# Designing a minibinder against a START domain protein

The target is a START domain-containing protein from Acrobeloides nanus, and the binder is an 87-residue minibinder. All structures and binding effects here are model predictions, not experimental findings.

Target sequence: MPTWNDNVVFSKVAHTLTENVDIVHYANADVMVVKSRDYVVARMKRIIDGNGYLVARSIELSELPETKGHVRGHIHIGAGRMAPHPTKQDTTVIDYIMCIDLKGLIPKSIVNSAMAKMMQKDYEQTKLHYQKRAN

Starting design: MIFFAFRLELPKKGMTQEELEKKFDEIIDSLSDELDEEEREEARKFFKKVAKFLVKLGAVLRSSSDSNLSPAAVLEAFELGFPIMFN

A model of the two together, with the target as the first chain:
């Protein structure tokens, strides 16, 4: 079993809303020149026909304001699917999409993999299902 | 805001950090006309964290008694890896 030597300062479930929905608050540590950030994130997990799905995004909670110890980070959306490979017995297929700000003003960029085009359709349909969580 | 997507076939024996970083560098290079050098460097830092998550995801899947994806393995992997991916 590999070690978990990444520098997570803390990771806490702030609220459990349902068995499939929670809100987490976590932070990474400073490592040399890398500044520590903390995140407050709503997550929704689903298992559908043996496939795992996660959708997540940053939210604001008044009880968890930004503090002096960390810069509050922001995740616009992350979504993933994990499924057994249809023909390779010991292989898992992972599809993942994410929307991030690299510098806050980065223009929309085309994701250039063939997978990106397939996943963009799923992202737009997922957005319709999750009731505008971006608001 | 940048929209990234990928599909990965992750064998049970896993992939190394180095293999994953190489794959993600190819994605960044394909965007090079749209990103300046500072943006490319930030993308490399981000995808290095994604690679760390995927190495740990592979480890969780290898510790499962089930050779296929299971709901428990999915939940554990997302809980353990989530903070690493989004900082």
């Amino acid at each position: 079993m590999p070690t978990w030597n990444d520098n997570v300062v803390f990771s806490k479930v702030a609220h459990t809303l349902t068995e499939n929905v929670d809100i987490v608050h976590y932070a990474n540590a400073d490592v040399m020149v890398v500044k520590s950030r903390d995140y407050v994130v709503a997550r929704m997990k689903r298992i559908i026909d043996g496939n795992g799905y996660l959708v997540a995004r940053s939210i604001e909670l008044s009880e968890l304001p930004e503090t002096k110890g960390h810069v509050r980070g922001h995740i616009h959306i992350g979504a993933g699917r994990m499924a057994p490979h249809p023909t390779k017995q010991d292989t898992t297929v992972i599809d993942y999409i994410m929307c991030i700000d690299l510098k806050g003003l980065i223009p929309k960029s085309i994701v250039n993999s063939a997978m990106a085009k397939m996943m963009q359709k799923d992202y737009e349909q997922t957005k319709l299902h999750y009731q505008k969580r971006a608001n | 805001m940048i929209f990234f997507a990928f599909r990965l076939e992750l064998p049970k024996k896993g992939m190394t950090q180095e293999e994953l970083e190489k794959k993600f560098d190819e994605i960044i290079d394909s965007l090079s006309d749209e990103l300046d050098e500072e943006e490319r460097e930030e993308a490399r830092k981000f995808f290095k964290k994604v690679a760390k998550f995927l190495v740990k995801l592979g480890a969780v899947l290898r510790s499962s008694s089930d050779s296929n994806l299971s709901p428990a393995a999915v939940l554990e992997a997302f809980e353990l890896g989530f903070p690493i991916m989004f900082n």

The binder's first strand pairs with a target strand, making backbone hydrogen bonds to target T92, I94, Y96, M98 and I100. Its second helix lies against target W4 and M98, its third helix covers a patch around target L54 and M82, and its tail reaches target Y26 and N28. Each variant is made from the best design so far and compared with it.

## 1. E9D

Consider E9D, which is predicted to worsen binding greatly. Binder E9, on the pairing strand, packs against and hydrogen-bonds to target H85 and forms a salt bridge with target K88. With aspartate, the model cannot place the binder reliably. The charge is the same, so the shorter side chain may simply fail to reach.

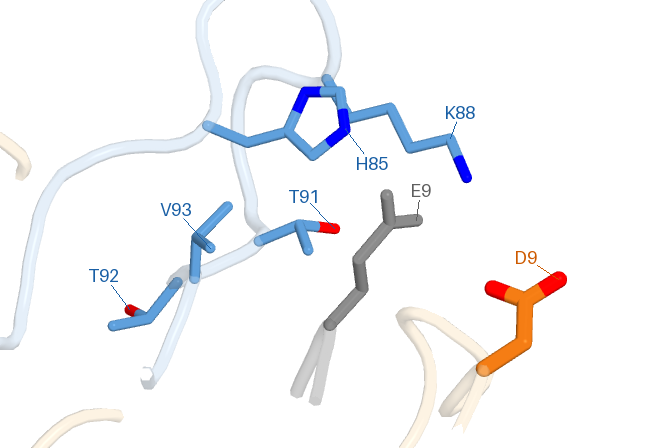
E9D laid onto the earlier pose near target H85 and K88, with the old side chain gray, the new one orange and target residues blue. Throughout, dashed lines are the polar contacts of just the one model drawn; some don't hold up in repeat predictions, and the text doesn't count them.

## 2. I2K, L31K, F82H

With I2K, L31K and F82H, the binder is expected to bind much more strongly. In the tail, F82 lay against target Y26, V41, R43, L54 and A56. The more polar H82 touches target T3, V8, S11 and Y26 and hydrogen-bonds to S11. Binder K2 keeps the backbone bond to target I100 but gives up packing on target L102 and I106, while position 31 makes no lasting contact either way.

The pose shifts, bringing binder L57 and A77 against target W4. The new hydrogen bond may help, but no change can be credited alone. All three are carried forward in the new best design so far.

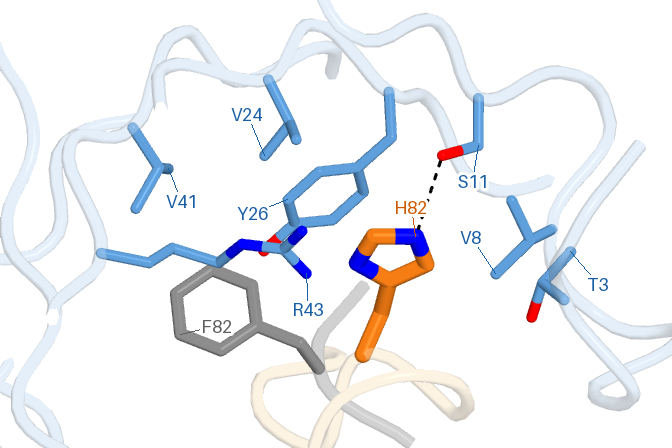
F82H among target T3, V8, S11 and Y26.

## 3. K2H, A5Q, F53L

Against the best design so far, K2H, A5Q and F53L give equivalent predicted binding. Binder H2 keeps its backbone bond and adds contact with target L102, and Q5 packs on target I97 as alanine did. In the second helix, F53 rested on target W4, which L53 only grazes. Small gains and losses may cancel. The changes are not kept.

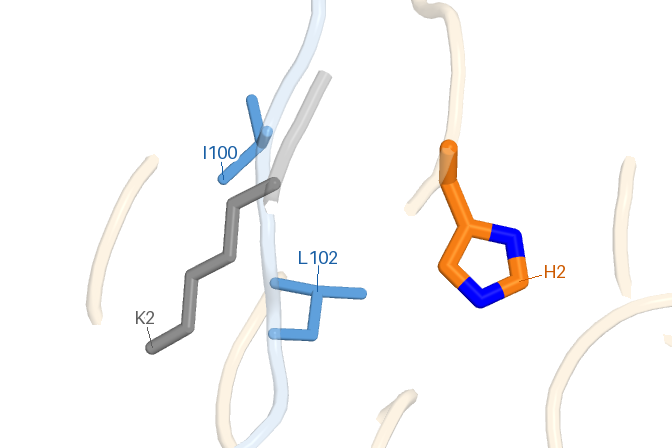
K2H beside target I100 and L102, with the old binder laid onto the new pose.

## 4. E9R, F53A, F86L

Consider E9R, F53A and F86L, which together sharply weaken predicted binding. No dependable pose emerges. Arginine puts a positive charge where binder E9 paired with target K88, alanine removes the ring that met target W4, and leucine replaces the tail ring that met target Y39. Any of these could contribute.

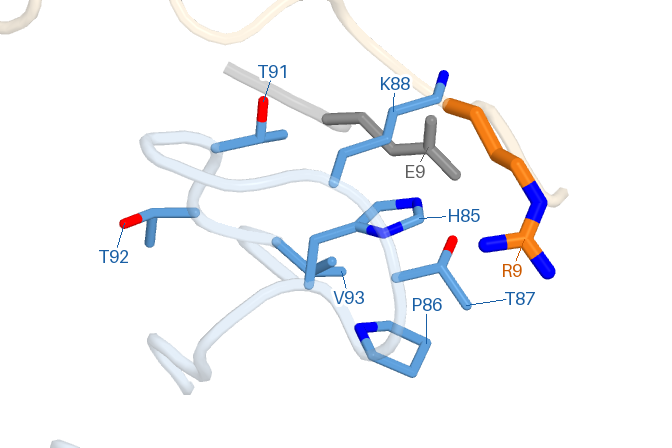
E9R laid onto the earlier pose near target H85 and K88.

## 5. K56E

If the binder carries K56E, it is expected to bind far less strongly. K56, in the second helix, packs on target W4 and forms a salt bridge with target D6. The variant adopts a different pose, with E56 against target M44 and paired with target R46. Repulsion from D6 plausibly disfavors the original arrangement, and the new salt bridge does not appear to compensate.

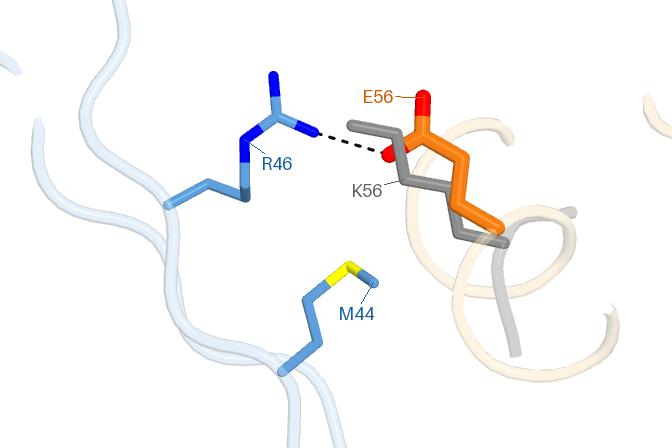
K56E near target M44 and R46, with the old binder laid onto the new pose.

## 6. F46L

F46L is predicted to bind about as well as the best design so far. In the second helix, F46 packs on target M98, whereas L46 packs on nearby target I100. This hydrophobic surface seems to accept either side chain. F46 stays.

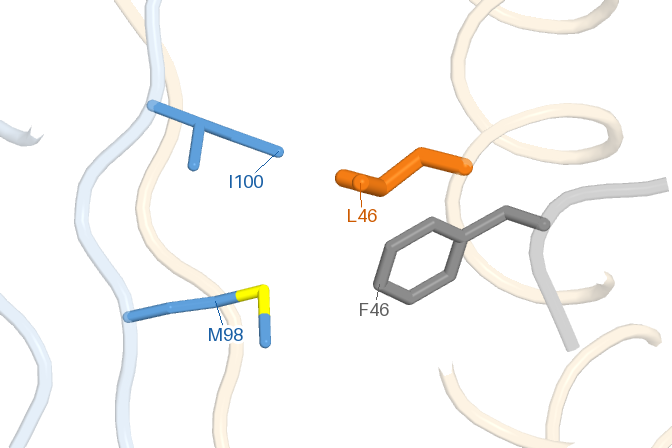
F46L beside target M98 and I100.

## 7. K2I, G81F, H82F

Consider K2I, G81F and H82F, which worsen binding in the model. Binder I2 regains contact with target L102. F82 returns to target V41, R43 and A56, giving up the hydrogen bond to target S11. At the end of the third helix, G81 made a backbone hydrogen bond to target N5, while F81 instead packs on target W4.

Binder L57 and A77 lose their contacts with W4, and K56 loses its salt bridge to target D6. The added ring may crowd this region, but its effect cannot be separated from the two reversions.

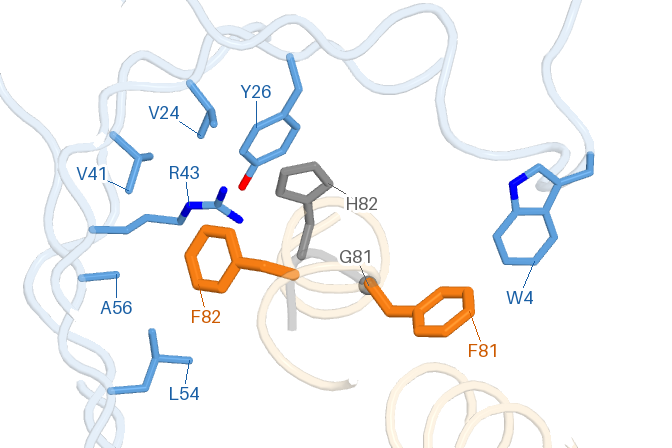
H82F and G81F near target W4, V41, R43 and A56.

## 8. F6V, E79V, G81D

With F6V, E79V and G81D, the binder is expected to bind less strongly. On the strand, V6 keeps the backbone bond to target Y96 but loses the packing against it. In the third helix, V79 trades salt bridges with target R43 and K45 for packing on K45, and still touches target L54. D81 touches target W4 and N5 without glycine's backbone bond.

The pose shifts, and binder A77 and L80 lose backbone bonds to target W4 and T3. This variant cannot tell us which change is responsible.

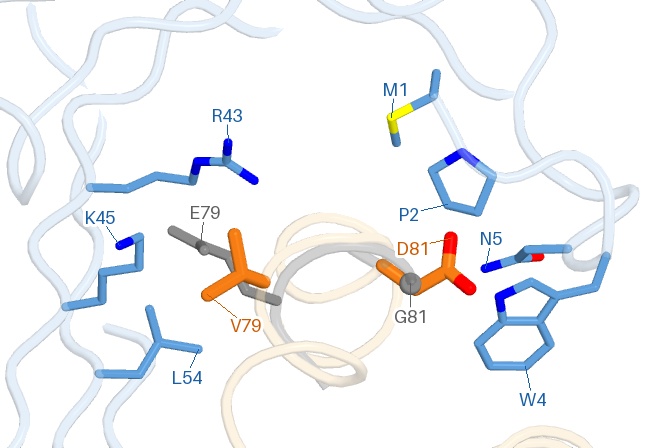
E79V and G81D near target W4, N5, R43, K45 and L54.

## 9. K2W

K2W matches the best design so far in predicted binding. Tryptophan keeps the backbone bond to target I100 and adds packing on target L102, to no evident benefit. Position 2 seems to contribute mainly through its backbone, and K2 stays.

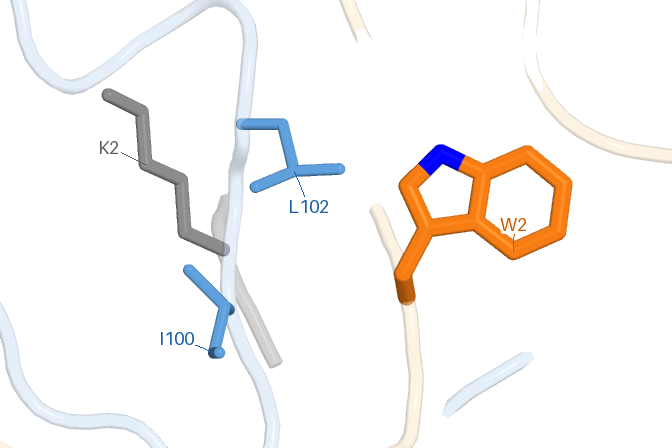
K2W beside target I100 and L102, with the old binder laid onto the new pose.

## 10. E9D

Consider E9D again, now in the best design so far, where it greatly weakens predicted binding. As before, shortening the side chain that meets target H85 and K88 leaves no reliable pose. The gains from variant 2 do not rescue it.

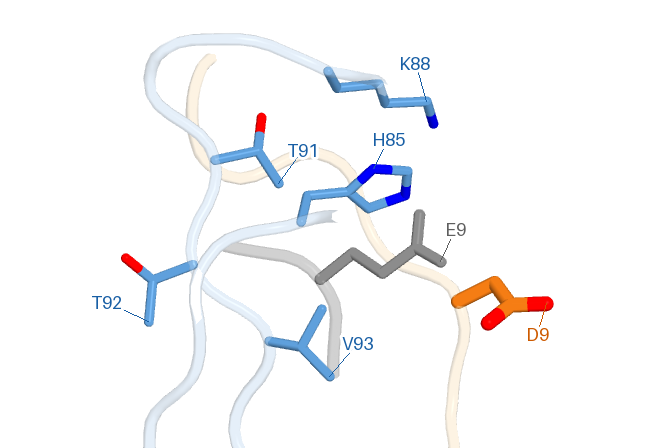
E9D laid onto the earlier pose near target H85, K88 and V93.

## 11. F6N, E9H, P71F

Given F6N, E9H and P71F, the binder is expected to bind far less strongly, and its position is uncertain. Asparagine replaces the ring against target Y96, and histidine removes the negative charge facing target K88. Phenylalanine adds bulk in the third helix, where compact P71 fitted against target M82, A83 and P84. Each is a plausible cause.

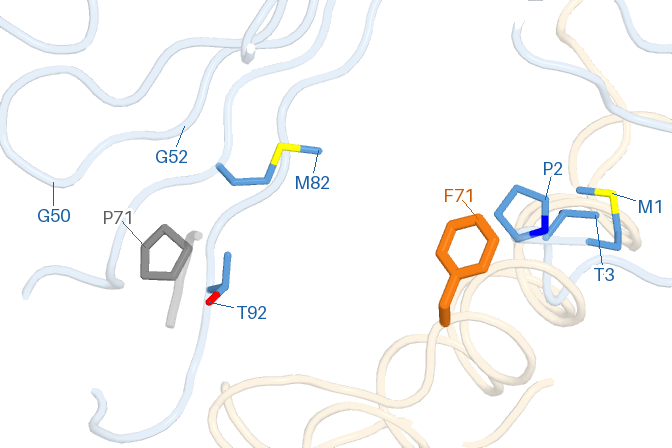
P71F laid onto the earlier pose near target G52, M82 and T92.

## 12. F3L, L57K, G81R

F3L, L57K and G81R give much weaker predicted binding than the best design so far. Binder F3 packed on target C99, but L3 meets target I110 instead. Neither K57 nor R81 holds a lasting contact, so the packing on target W4 and the backbone bond to target N5 disappear. Binder F53 and A77 also leave W4, suggesting that positive charges suit this pocket poorly, although F3L may share the blame.

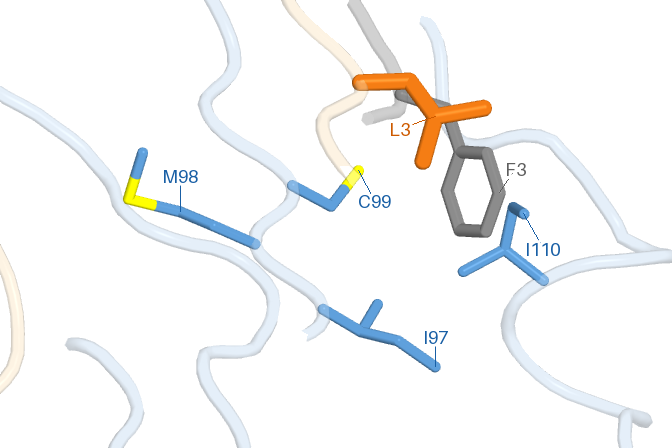
F3L near target C99 and I110.

## 13. F6L

Consider F6L, which is predicted to worsen binding greatly. Leucine keeps the backbone bond to target Y96 but no longer packs against it. The pose shifts, and binder V74 and H82 lose packing on target I94 and S11. This lone change suggests that strand pairing is not enough here, and that the aromatic ring helps seat the binder.

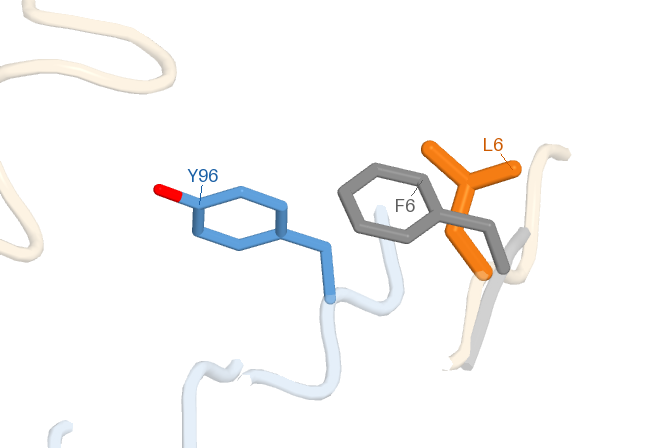
F6L beside target Y96, with the old binder laid onto the new pose.

## 14. K56I

If the binder carries K56I, it is expected to bind far less strongly. The model finds no convincing pose. Isoleucine is hydrophobic, but lacks lysine's reach along target W4 and its charge for target D6. Since a neutral replacement also fares badly, repulsion alone is unlikely to explain this position.

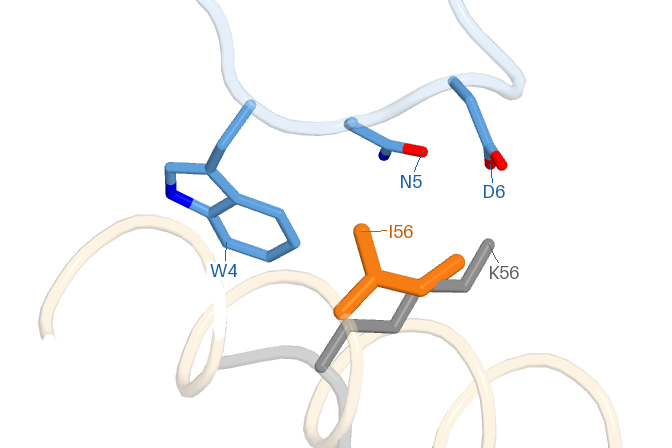
K56I laid onto the earlier pose near target W4, N5 and D6.

## 15. E79V

E79V gives stronger predicted binding than the best design so far, and is carried forward. Binder E79 formed salt bridges with target R43 and K45, but also sat near the like charge of target D22. V79 packs on target K45 and L54, while binder E42 and L80 gain contacts with target L102 and M1.

Relief from repulsion and a better hydrophobic fit may outweigh the lost salt bridges. In hindsight, the decline in variant 8 probably came from F6V, G81D or both.

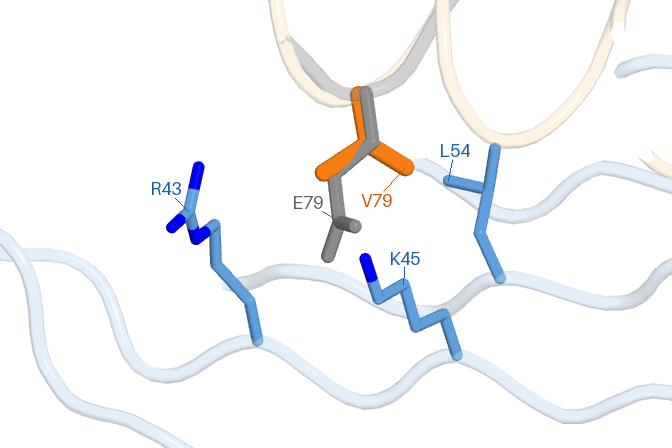
E79V beside target R43, K45 and L54.

## 16. E9L, N68D, F78M

Consider E9L, N68D and F78M, which together sharply weaken predicted binding. Binder L9 packs on target H85 and V93 but cannot make glutamate's hydrogen bond or salt bridge. Loop position 68 has no lasting contact before or after. In the third helix, M78 stays on target Y96, adding a backbone bond, and reaches target I94, but leaves target L54 and M82. The pose shifts. Losing E9 is a likely contributor, though it is not isolated here.

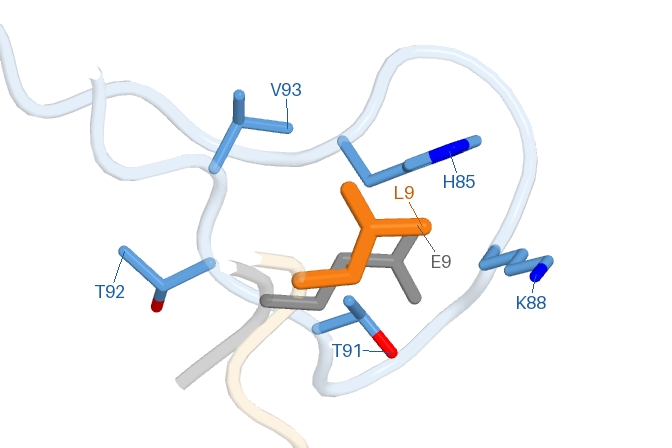
E9L beside target H85, K88 and V93.

## 17. F3I

With F3I, the binder is expected to bind far less strongly. Isoleucine still packs on target C99, so the local contacts do not explain the drop. The pose shifts, however: binder L69 loses its backbone bond to target T92, and binder P71 leaves target M82 and A83.

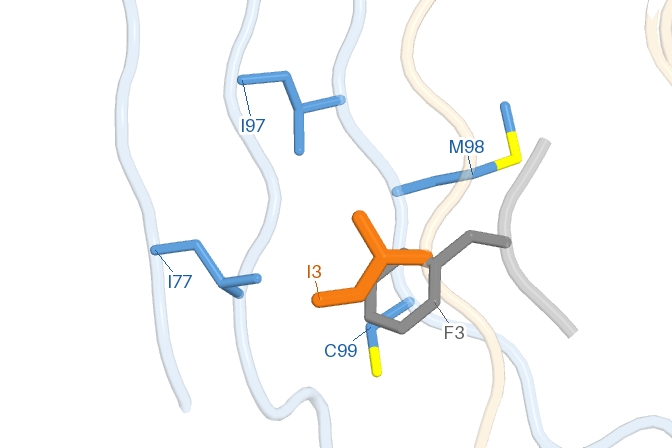
F3I near target I77, I97 and C99.

## What this target wants from a binder

The best design overall is variant 15, which carries I2K, L31K, E79V and F82H. It has a confidently modelled interface and is predicted to bind far better than the starting design.

Final design: MKFFAFRLELPKKGMTQEELEKKFDEIIDSKSDELDEEEREEARKFFKKVAKFLVKLGAVLRSSSDSNLSPAAVLEAFVLGHPIMFN

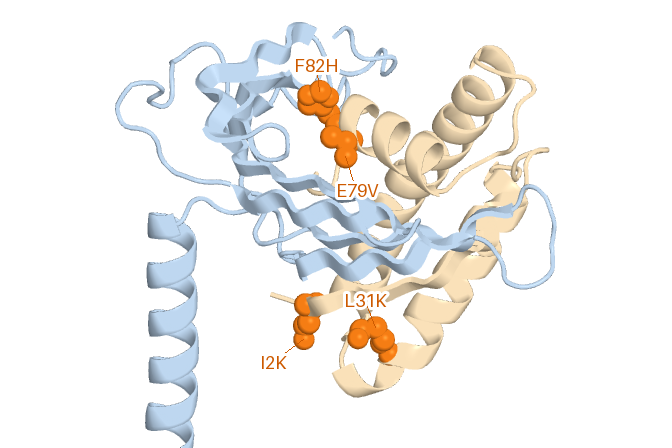
The final complex, with the target pale blue, the binder pale orange and the side chains that differ from the start as orange spheres.

The predictions favor a binder strand paired along target T92 to I100, with phenylalanines at binder positions 3 and 6 against target C99 and Y96. At position 9 they favor glutamate, with the length and charge to engage target H85 and K88.

Around target W4, they favor binder K56, which also pairs with target D6. Keeping hydrophobic L57 and small G81 looks prudent, although both were changed only in combinations. Valine is preferred to glutamate at binder position 79, beside target K45 and L54. Binder H82 offers a hydrogen bond to target S11, but its individual benefit is unproven. Positions 2 and 46 tolerate some variation.

The predictions argue against shortening E9, removing the positive charge at 56, or swapping the rings at 3 and 6 for aliphatic side chains. Even a conservative change can unsettle the modelled pose, and an extra contact or salt bridge need not improve predicted binding.